Mutating a nanobody against a bacterial cytoskeletal protein

The target is a polymer-forming cytoskeletal protein from bacteria.

Target sequence: MSEGNPKGNLFVGAGVTANGTMTAPGLIVIDGAVDGVLNASAIDITRNGIVKGETTATNIRVAGQLMNTSTAHQSLLIEATGEVTGDITYGDLEIQKGGNISGTIISTPPKR

Starting nanobody sequence: EVQLVESGGGLVQAGGSLRLSCVASGITIENLILAWYRQPPGNERDWVATIVDGDTFYADSVKGRFTVSRDNAKNTLYLQMNSLEPEDTATYYCWDFNNKIWGQGTLVTVSS

Predicted structure:
Amino acid sequence: MSEGNPKGNLFVGAGVTANGTMTAPGLIVIDGAVDGVLNASAIDITRNGIVKGETTATNIRVAGQLMNTSTAHQSLLIEATGEVTGDITYGDLEIQKGGNISGTIISTPPKR
Amino acid sequence: EVQLVESGGGLVQAGGSLRLSCVASGITIENLILAWYRQPPGNERDWVATIVDGDTFYADSVKGRFTVSRDNAKNTLYLQMNSLEPEDTATYYCWDFNNKIWGQGTLVTVSS
Repeated sequence: MSEGNPKGNLFVGAGVTANGTMTAPGLIVIDGAVDGVLNASAIDITRNGIVKGETTATNIRVAGQLMNTSTAHQSLLIEATGEVTGDITYGDLEIQKGGNISGTIISTPPKR
Repeated sequence: EVQLVESGGGLVQAGGSLRLSCVASGITIENLILAWYRQPPGNERDWVATIVDGDTFYADSVKGRFTVSRDNAKNTLYLQMNSLEPEDTATYYCWDFNNKIWGQGTLVTVSS
């Protein structure tokens, strides 16, 4: 059946508060609040998004708040409204004017 | 060089409709994570809608009024905007999450 191959994506909408572990092979979009563990290939935390706990992805974009522990294996992009705090590990970092990053910050080059 | 070019903006009265286009060059949009954002005058960019594979996600403020879609043959991302309100006045940008590329923006003004 051709429908057996969709990518797994997840959306946490505004006004939603989610607790727990959320894993998606594709994209997670956070426009609400999450307290827990996020694992995905890509994570997009919108201006309304608030995330605390453990966040891991290949690429992470933050226009809202990302707290506690975060790992972006390739890229972490912090937009002008974004705040990333806590224990932060990234491959590459880009931060727009106005964005904020603070805490324990580690740049990890790509592994062989 | 990879580029995204938005068009279709303009002046429209409240209750009206517009369709925005985002034409890509230098990349093929099939299988990309694509989104629309908007920046109201004097404010920061806000998320509007995302399309990835066959999944679409919308901000609460536009849900039911806006539809994101793409035409892979024309390498174009669309945003159909219906029942426009003055609060929808903004510069609308398309975003390529995979390549981290913004378009130039197209202005939409909704009058009372």

All structures and binding outcomes here are computer predictions, not experimental measurements.

The first mutant, Phe57Tyr (numbered sequentially along the chain), is predicted to be strongly deleterious. In the starting design, Phe57 of the nanobody's CDR2 lies against target Asn9 and Phe11. Tyrosine keeps the ring and adds only a hydroxyl, yet the mutant cannot be placed on the target with confidence. The site may have no room or no partner for that polar group.

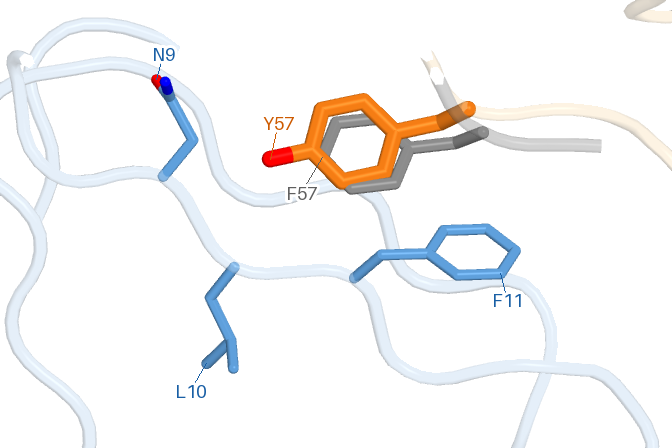
Phe57Tyr near target Asn9, Leu10 and Phe11, with the old side chain in gray, the new one in orange and target residues in blue. The close-ups each come from a single predicted structure, whose polar contacts are dashed; the text follows the consensus of the predictions, so the two can differ.

Phe97Lys, in CDR3, is also predicted to be strongly deleterious. Phe97 rests on target Ala42, Asp44 and Arg61, all in strands. Lysine could in principle pair with Asp44, but it gives up a broad, flat ring and brings a positive charge near Arg61. Either cost might explain why no reliable complex emerges.

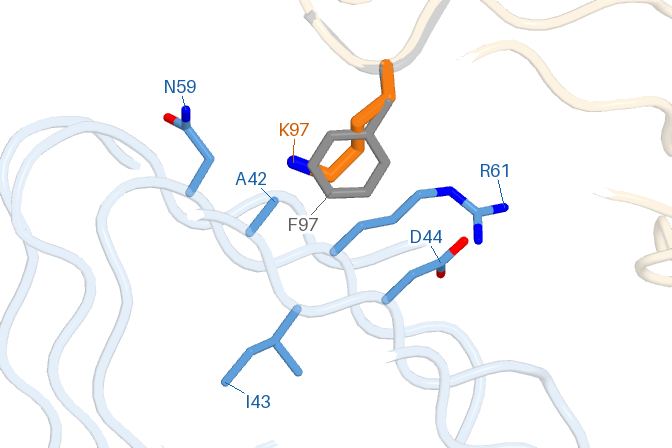
Phe97Lys laid onto the earlier design's pose, with target Ala42, Asp44 and Arg61.

For Asp55His, in CDR2, the prediction is again strongly deleterious. The aspartate hydrogen bonds to target Asn9, a loop residue. Histidine can form hydrogen bonds too, but it is bulkier, usually uncharged and holds its polar atoms in different places. The binding mode becomes uncertain, perhaps because the ring cannot reproduce that bond.

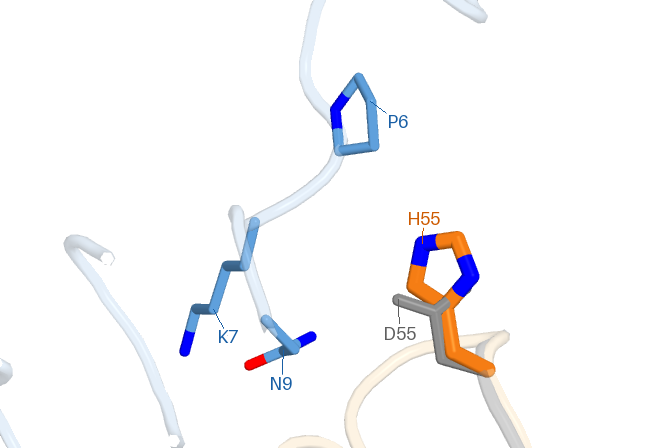
Asp55His laid onto the earlier design's pose, with target Pro6, Lys7 and Asn9.

The mutation Phe97Leu is predicted to be highly deleterious. Leucine stays hydrophobic and adds no charge beside target Ala42, Asp44 and Arg61, but it too leaves the model without a dependable complex. Hydrophobicity alone therefore seems insufficient, and the size or flat shape of the ring probably matters.

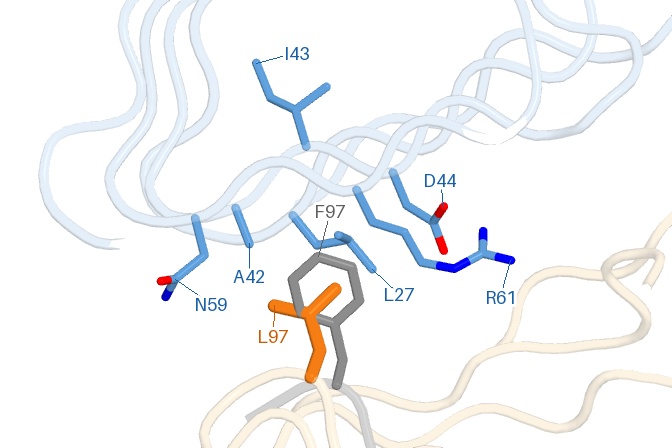
Phe97Leu with target Leu27, Ala42, Asp44 and Arg61.

Phe57His has a strongly deleterious predicted effect. It replaces the ring that meets target Asn9 and Phe11 with a smaller, more polar one, and the nanobody's placement becomes doubtful. Together with the tyrosine result, this suggests that the patch prefers a ring without polar atoms.

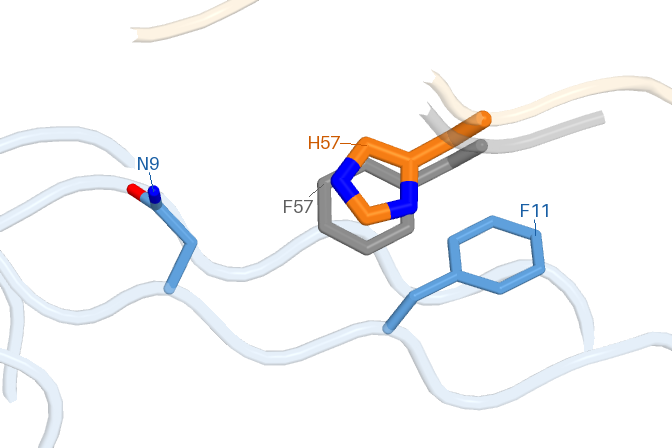
Phe57His with target Asn9 and Phe11.

Asn31Phe, in CDR1, is predicted to be deleterious. The nanobody's Asn31 only grazes target Lys7, and the phenylalanine only grazes target Asn5. Such faint contacts do not explain the loss, although a large hydrophobic group with little to bury against is generally a poor addition beside a polar loop.

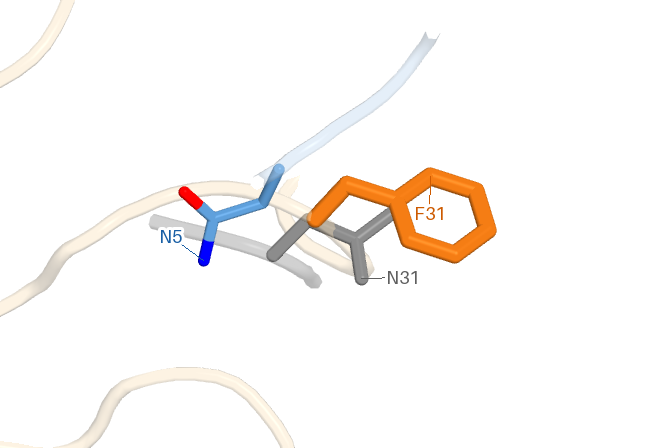
Asn31Phe with target Asn5.

With Asp55Pro, the predicted effect is severely deleterious, and no trustworthy arrangement of the two proteins is found. Proline has no side-chain group that can take over the hydrogen bond to target Asn9, and it constrains the backbone of CDR2. Since histidine fares similarly, the shared cause may be the loss of the short, acidic hydrogen bond acceptor.

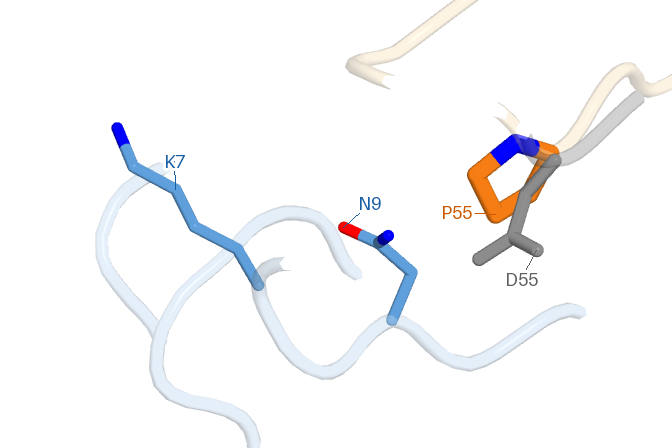
Asp55Pro with target Lys7 and Asn9.

Val52His, in CDR2, is predicted to be beneficial. Valine simply leans against target Asn9. Histidine keeps that contact, reaches target Asn5 and hydrogen bonds to Asn9, with both backbone and side-chain bonding. Elsewhere, the nanobody's Asp53 gains a salt bridge with target Lys7, and its Asn98 gains a hydrogen bond to target Asn5. A polar ring plausibly suits this asparagine-rich loop better than valine, whose side chain cannot hydrogen bond. This mutant becomes the best design so far, and His52 is carried forward.

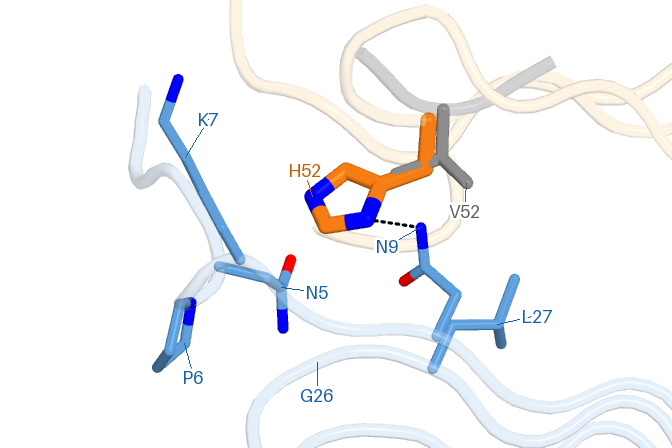
Val52His with target Asn5, Lys7 and Asn9.

On that background, Phe97Tyr is predicted to be strongly deleterious. Phe97 now touches target Ile43 as well as Ala42, Asp44 and Arg61, but with tyrosine there is no convincing complex. The ring is preserved, which points to the hydroxyl at its tip. Burying that group without a well-placed partner could be costly.

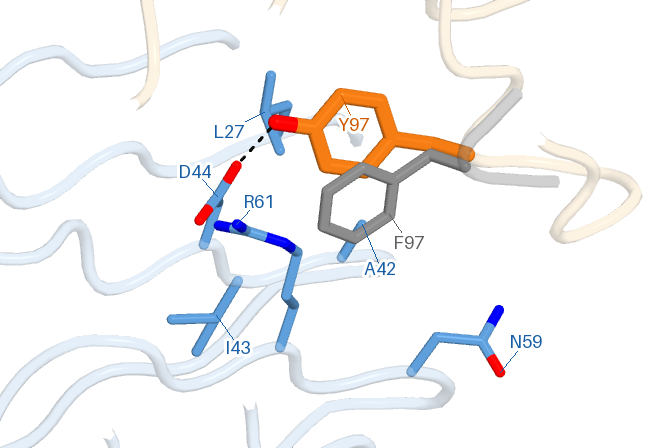
Phe97Tyr with target Ala42, Ile43, Asp44 and Arg61.

The prediction for Lys100Ser, in CDR3, is deleterious. Lysine lies along target Ser75, whereas serine forms a hydrogen bond to it. Meanwhile, the nanobody's Trp95 loses contact with target Arg61. The new bond apparently fails to make up for the long side chain and the lost packing nearby, so an added hydrogen bond is no guarantee of progress. Lys100 stays.

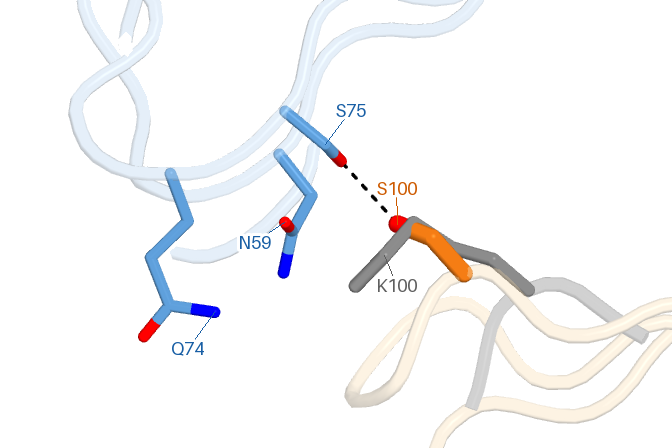
Lys100Ser with target Asn59, Gln74 and Ser75.

Asn31Val is predicted to be neutral. In the best design so far, the backbone of the nanobody's Asn31 hydrogen bonds to the backbone of target Asn5. Valine instead touches target Gly4, and the nanobody's Trp102 loses contact with target Arg61. These changes may offset one another, or each may count for little. With no clear gain, the asparagine is kept.

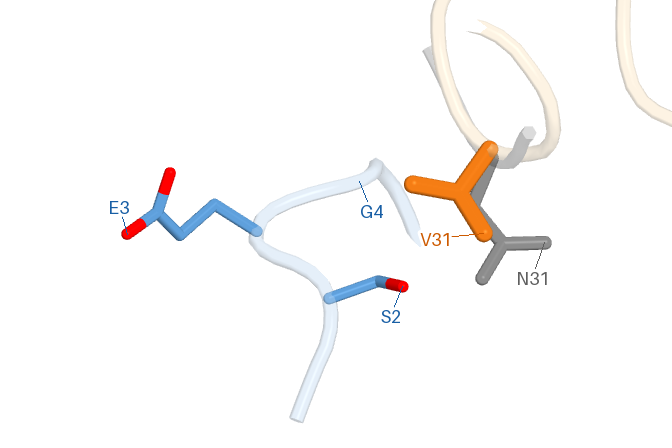
Asn31Val with target Ser2, Glu3 and Gly4.

Phe57Leu is predicted to be strongly deleterious. Unlike tyrosine and histidine, leucine brings no polar atoms to target Asn9 and Phe11, yet the model again cannot settle on a binding mode. Being nonpolar is apparently not enough. The flat ring may be needed to cover Asn9 and meet the aromatic side chain of Phe11.

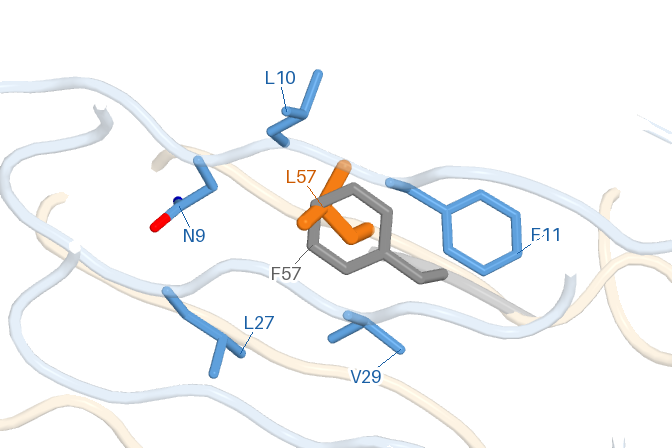
Phe57Leu with target Asn9, Phe11, Leu27 and Val29.

For Phe97Trp, the predicted effect is beneficial. Tryptophan keeps the contacts with target Ala42, Ile43, Asp44 and Arg61 and extends to Asn59 and Ile60. The surrounding interface adjusts as well. The nanobody's Thr50 and Phe57 now meet target Leu27, and its Lys100 reaches target Asn59. In exchange, its Tyr37 loses a hydrogen bond to target Arg61, its Trp95 loses contact with the same arginine, and its Trp47 parts from target Asp31.

The likely advantage is a wider aromatic face spread across neighboring strands. That reading fits the other mutations here, since lysine and leucine lack a ring and tyrosine extends it only with a hydroxyl. The mutant with His52 and Trp97 is now the best design so far.

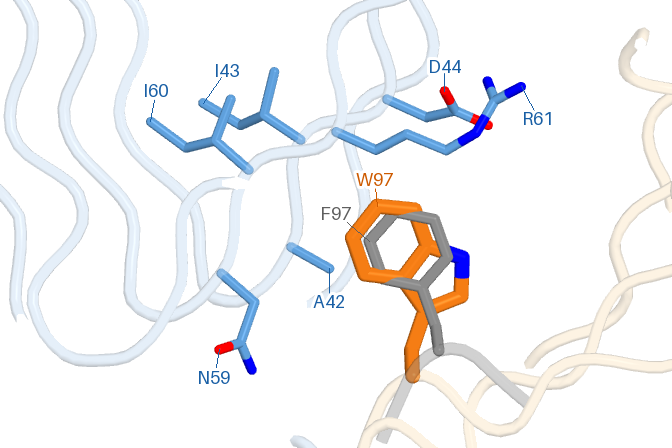
Phe97Trp with target Ala42, Asp44, Asn59, Ile60 and Arg61.

Phe57Leu, made this time alongside Trp97, is again predicted to be strongly deleterious. Here a complex is obtained, so the contacts can be compared. Phenylalanine spans target Asn9, Phe11 and Leu27, while leucine retains only Phe11. The nanobody's Trp97 picks up target Leu27, and its Arg45 gains a backbone hydrogen bond to target Arg61, at the price of bringing two positive charges close together. The result supports the inference that this position needs the reach of the phenyl ring.

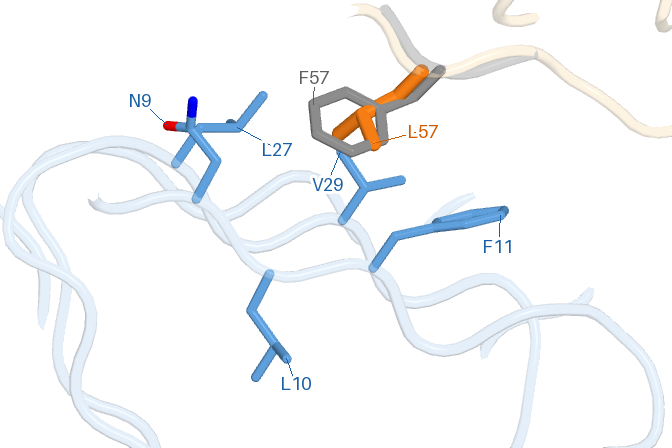
Phe57Leu in the Trp97 design, with target Asn9, Phe11, Leu27 and Val29.

Thr50Lys, in CDR2, is predicted to be highly deleterious. The small threonine sits against target Leu27, a hydrophobic strand residue. Lysine would put a long, charged side chain into that spot, and the resulting complex is too uncertain to interpret. Crowding and burial of a charge are both plausible causes.

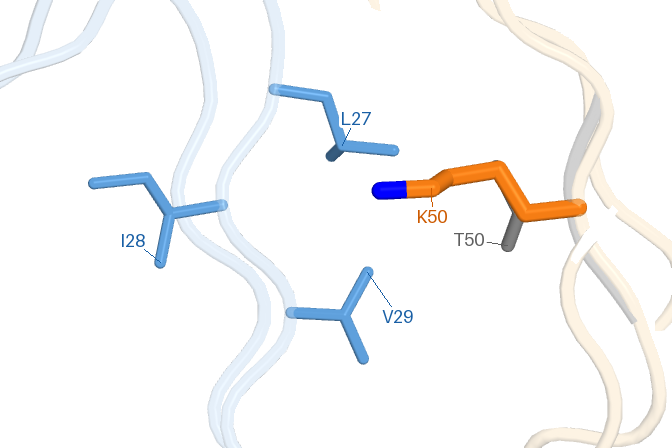
Thr50Lys laid onto the earlier design's pose, with target Leu27, Ile28 and Val29.

The predicted outcome of Thr50Arg is strongly deleterious as well. Arginine is larger still and offers more hydrogen bond donors, but the side chain of target Leu27 cannot accept any. As with lysine, no credible placement is found, suggesting that this spot does not accommodate long, positively charged residues.

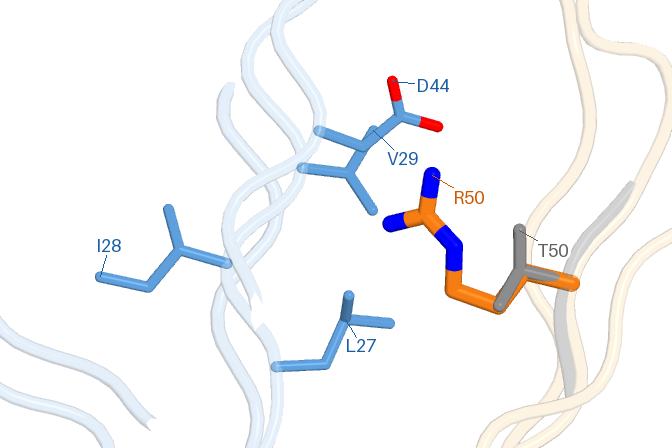
Thr50Arg laid onto the earlier design's pose, with target Leu27, Val29 and Asp44.

Thr50Ser is predicted to be beneficial. Serine keeps the hydroxyl and drops a methyl group, so the packing against target Leu27 gives way to a light brush with Leu27 and Val29. The contacts alone do not explain the gain. One possibility, consistent with the lysine and arginine results, is that space is tight and a smaller residue lets its neighbors settle more comfortably. Ser50 is kept.

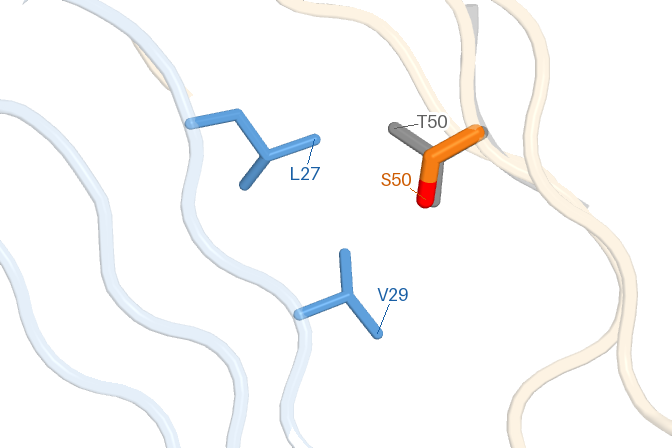
Thr50Ser with target Leu27 and Val29.

The best design overall combines Thr50Ser, Val52His and Phe97Trp. It is predicted to bind far better than the starting nanobody, and its interface is modelled with confidence.

Final nanobody sequence: EVQLVESGGGLVQAGGSLRLSCVASGITIENLILAWYRQPPGNERDWVASIHDGDTFYADSVKGRFTVSRDNAKNTLYLQMNSLEPEDTATYYCWDWNNKIWGQGTLVTVSS

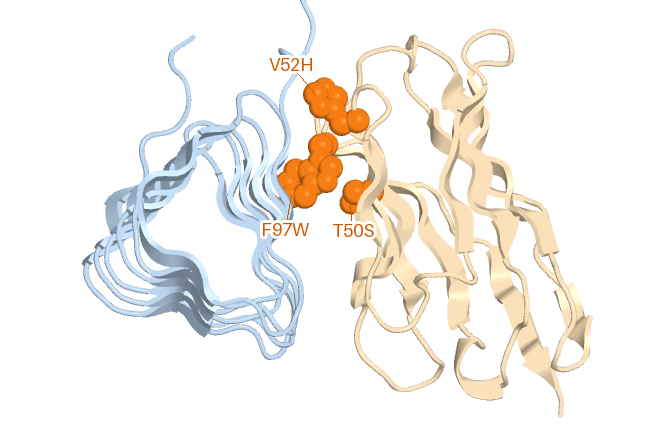
The whole final complex, with the target in pale blue, the nanobody in pale orange and the side chains that differ from the start as orange spheres.

The predictions favor a binder that lays aromatic side chains on the target's strands and offers polar groups to its N-terminal loop. Nanobody position 97 does best with tryptophan, covering target Ala42, Asp44, Asn59, Ile60 and Arg61. Position 57 does best with phenylalanine, spanning target Asn9, Phe11 and Leu27. At the loop, the nanobody's His52 and Asp55 both hydrogen bond to target Asn9. Position 50, facing target Leu27 and Val29, favors a small, uncharged residue. Position 100 prefers lysine to serine, and in the final model it lies against target Asn59 and Ser75 and hydrogen bonds to Gln74.

The nanobody's framework also contributes, although no mutant tests it. Trp47 rests on target Phe11, Val29 and Thr46, and Tyr37 hydrogen bonds to target Asp44. Arg45 and Asp46 form salt bridges with target Glu79 and Arg47, respectively.

The predictions disfavor tyrosine or leucine at either 57 or 97, histidine at 57, lysine at 97, histidine or proline at 55, and long, positively charged residues at 50. Position 31 tolerates valine in one background but fares worse with phenylalanine in another. At 57 and 97, even an added hydroxyl is predicted to be very costly, so chemical similarity is a poor guide unless the side chain also fits the surface it faces.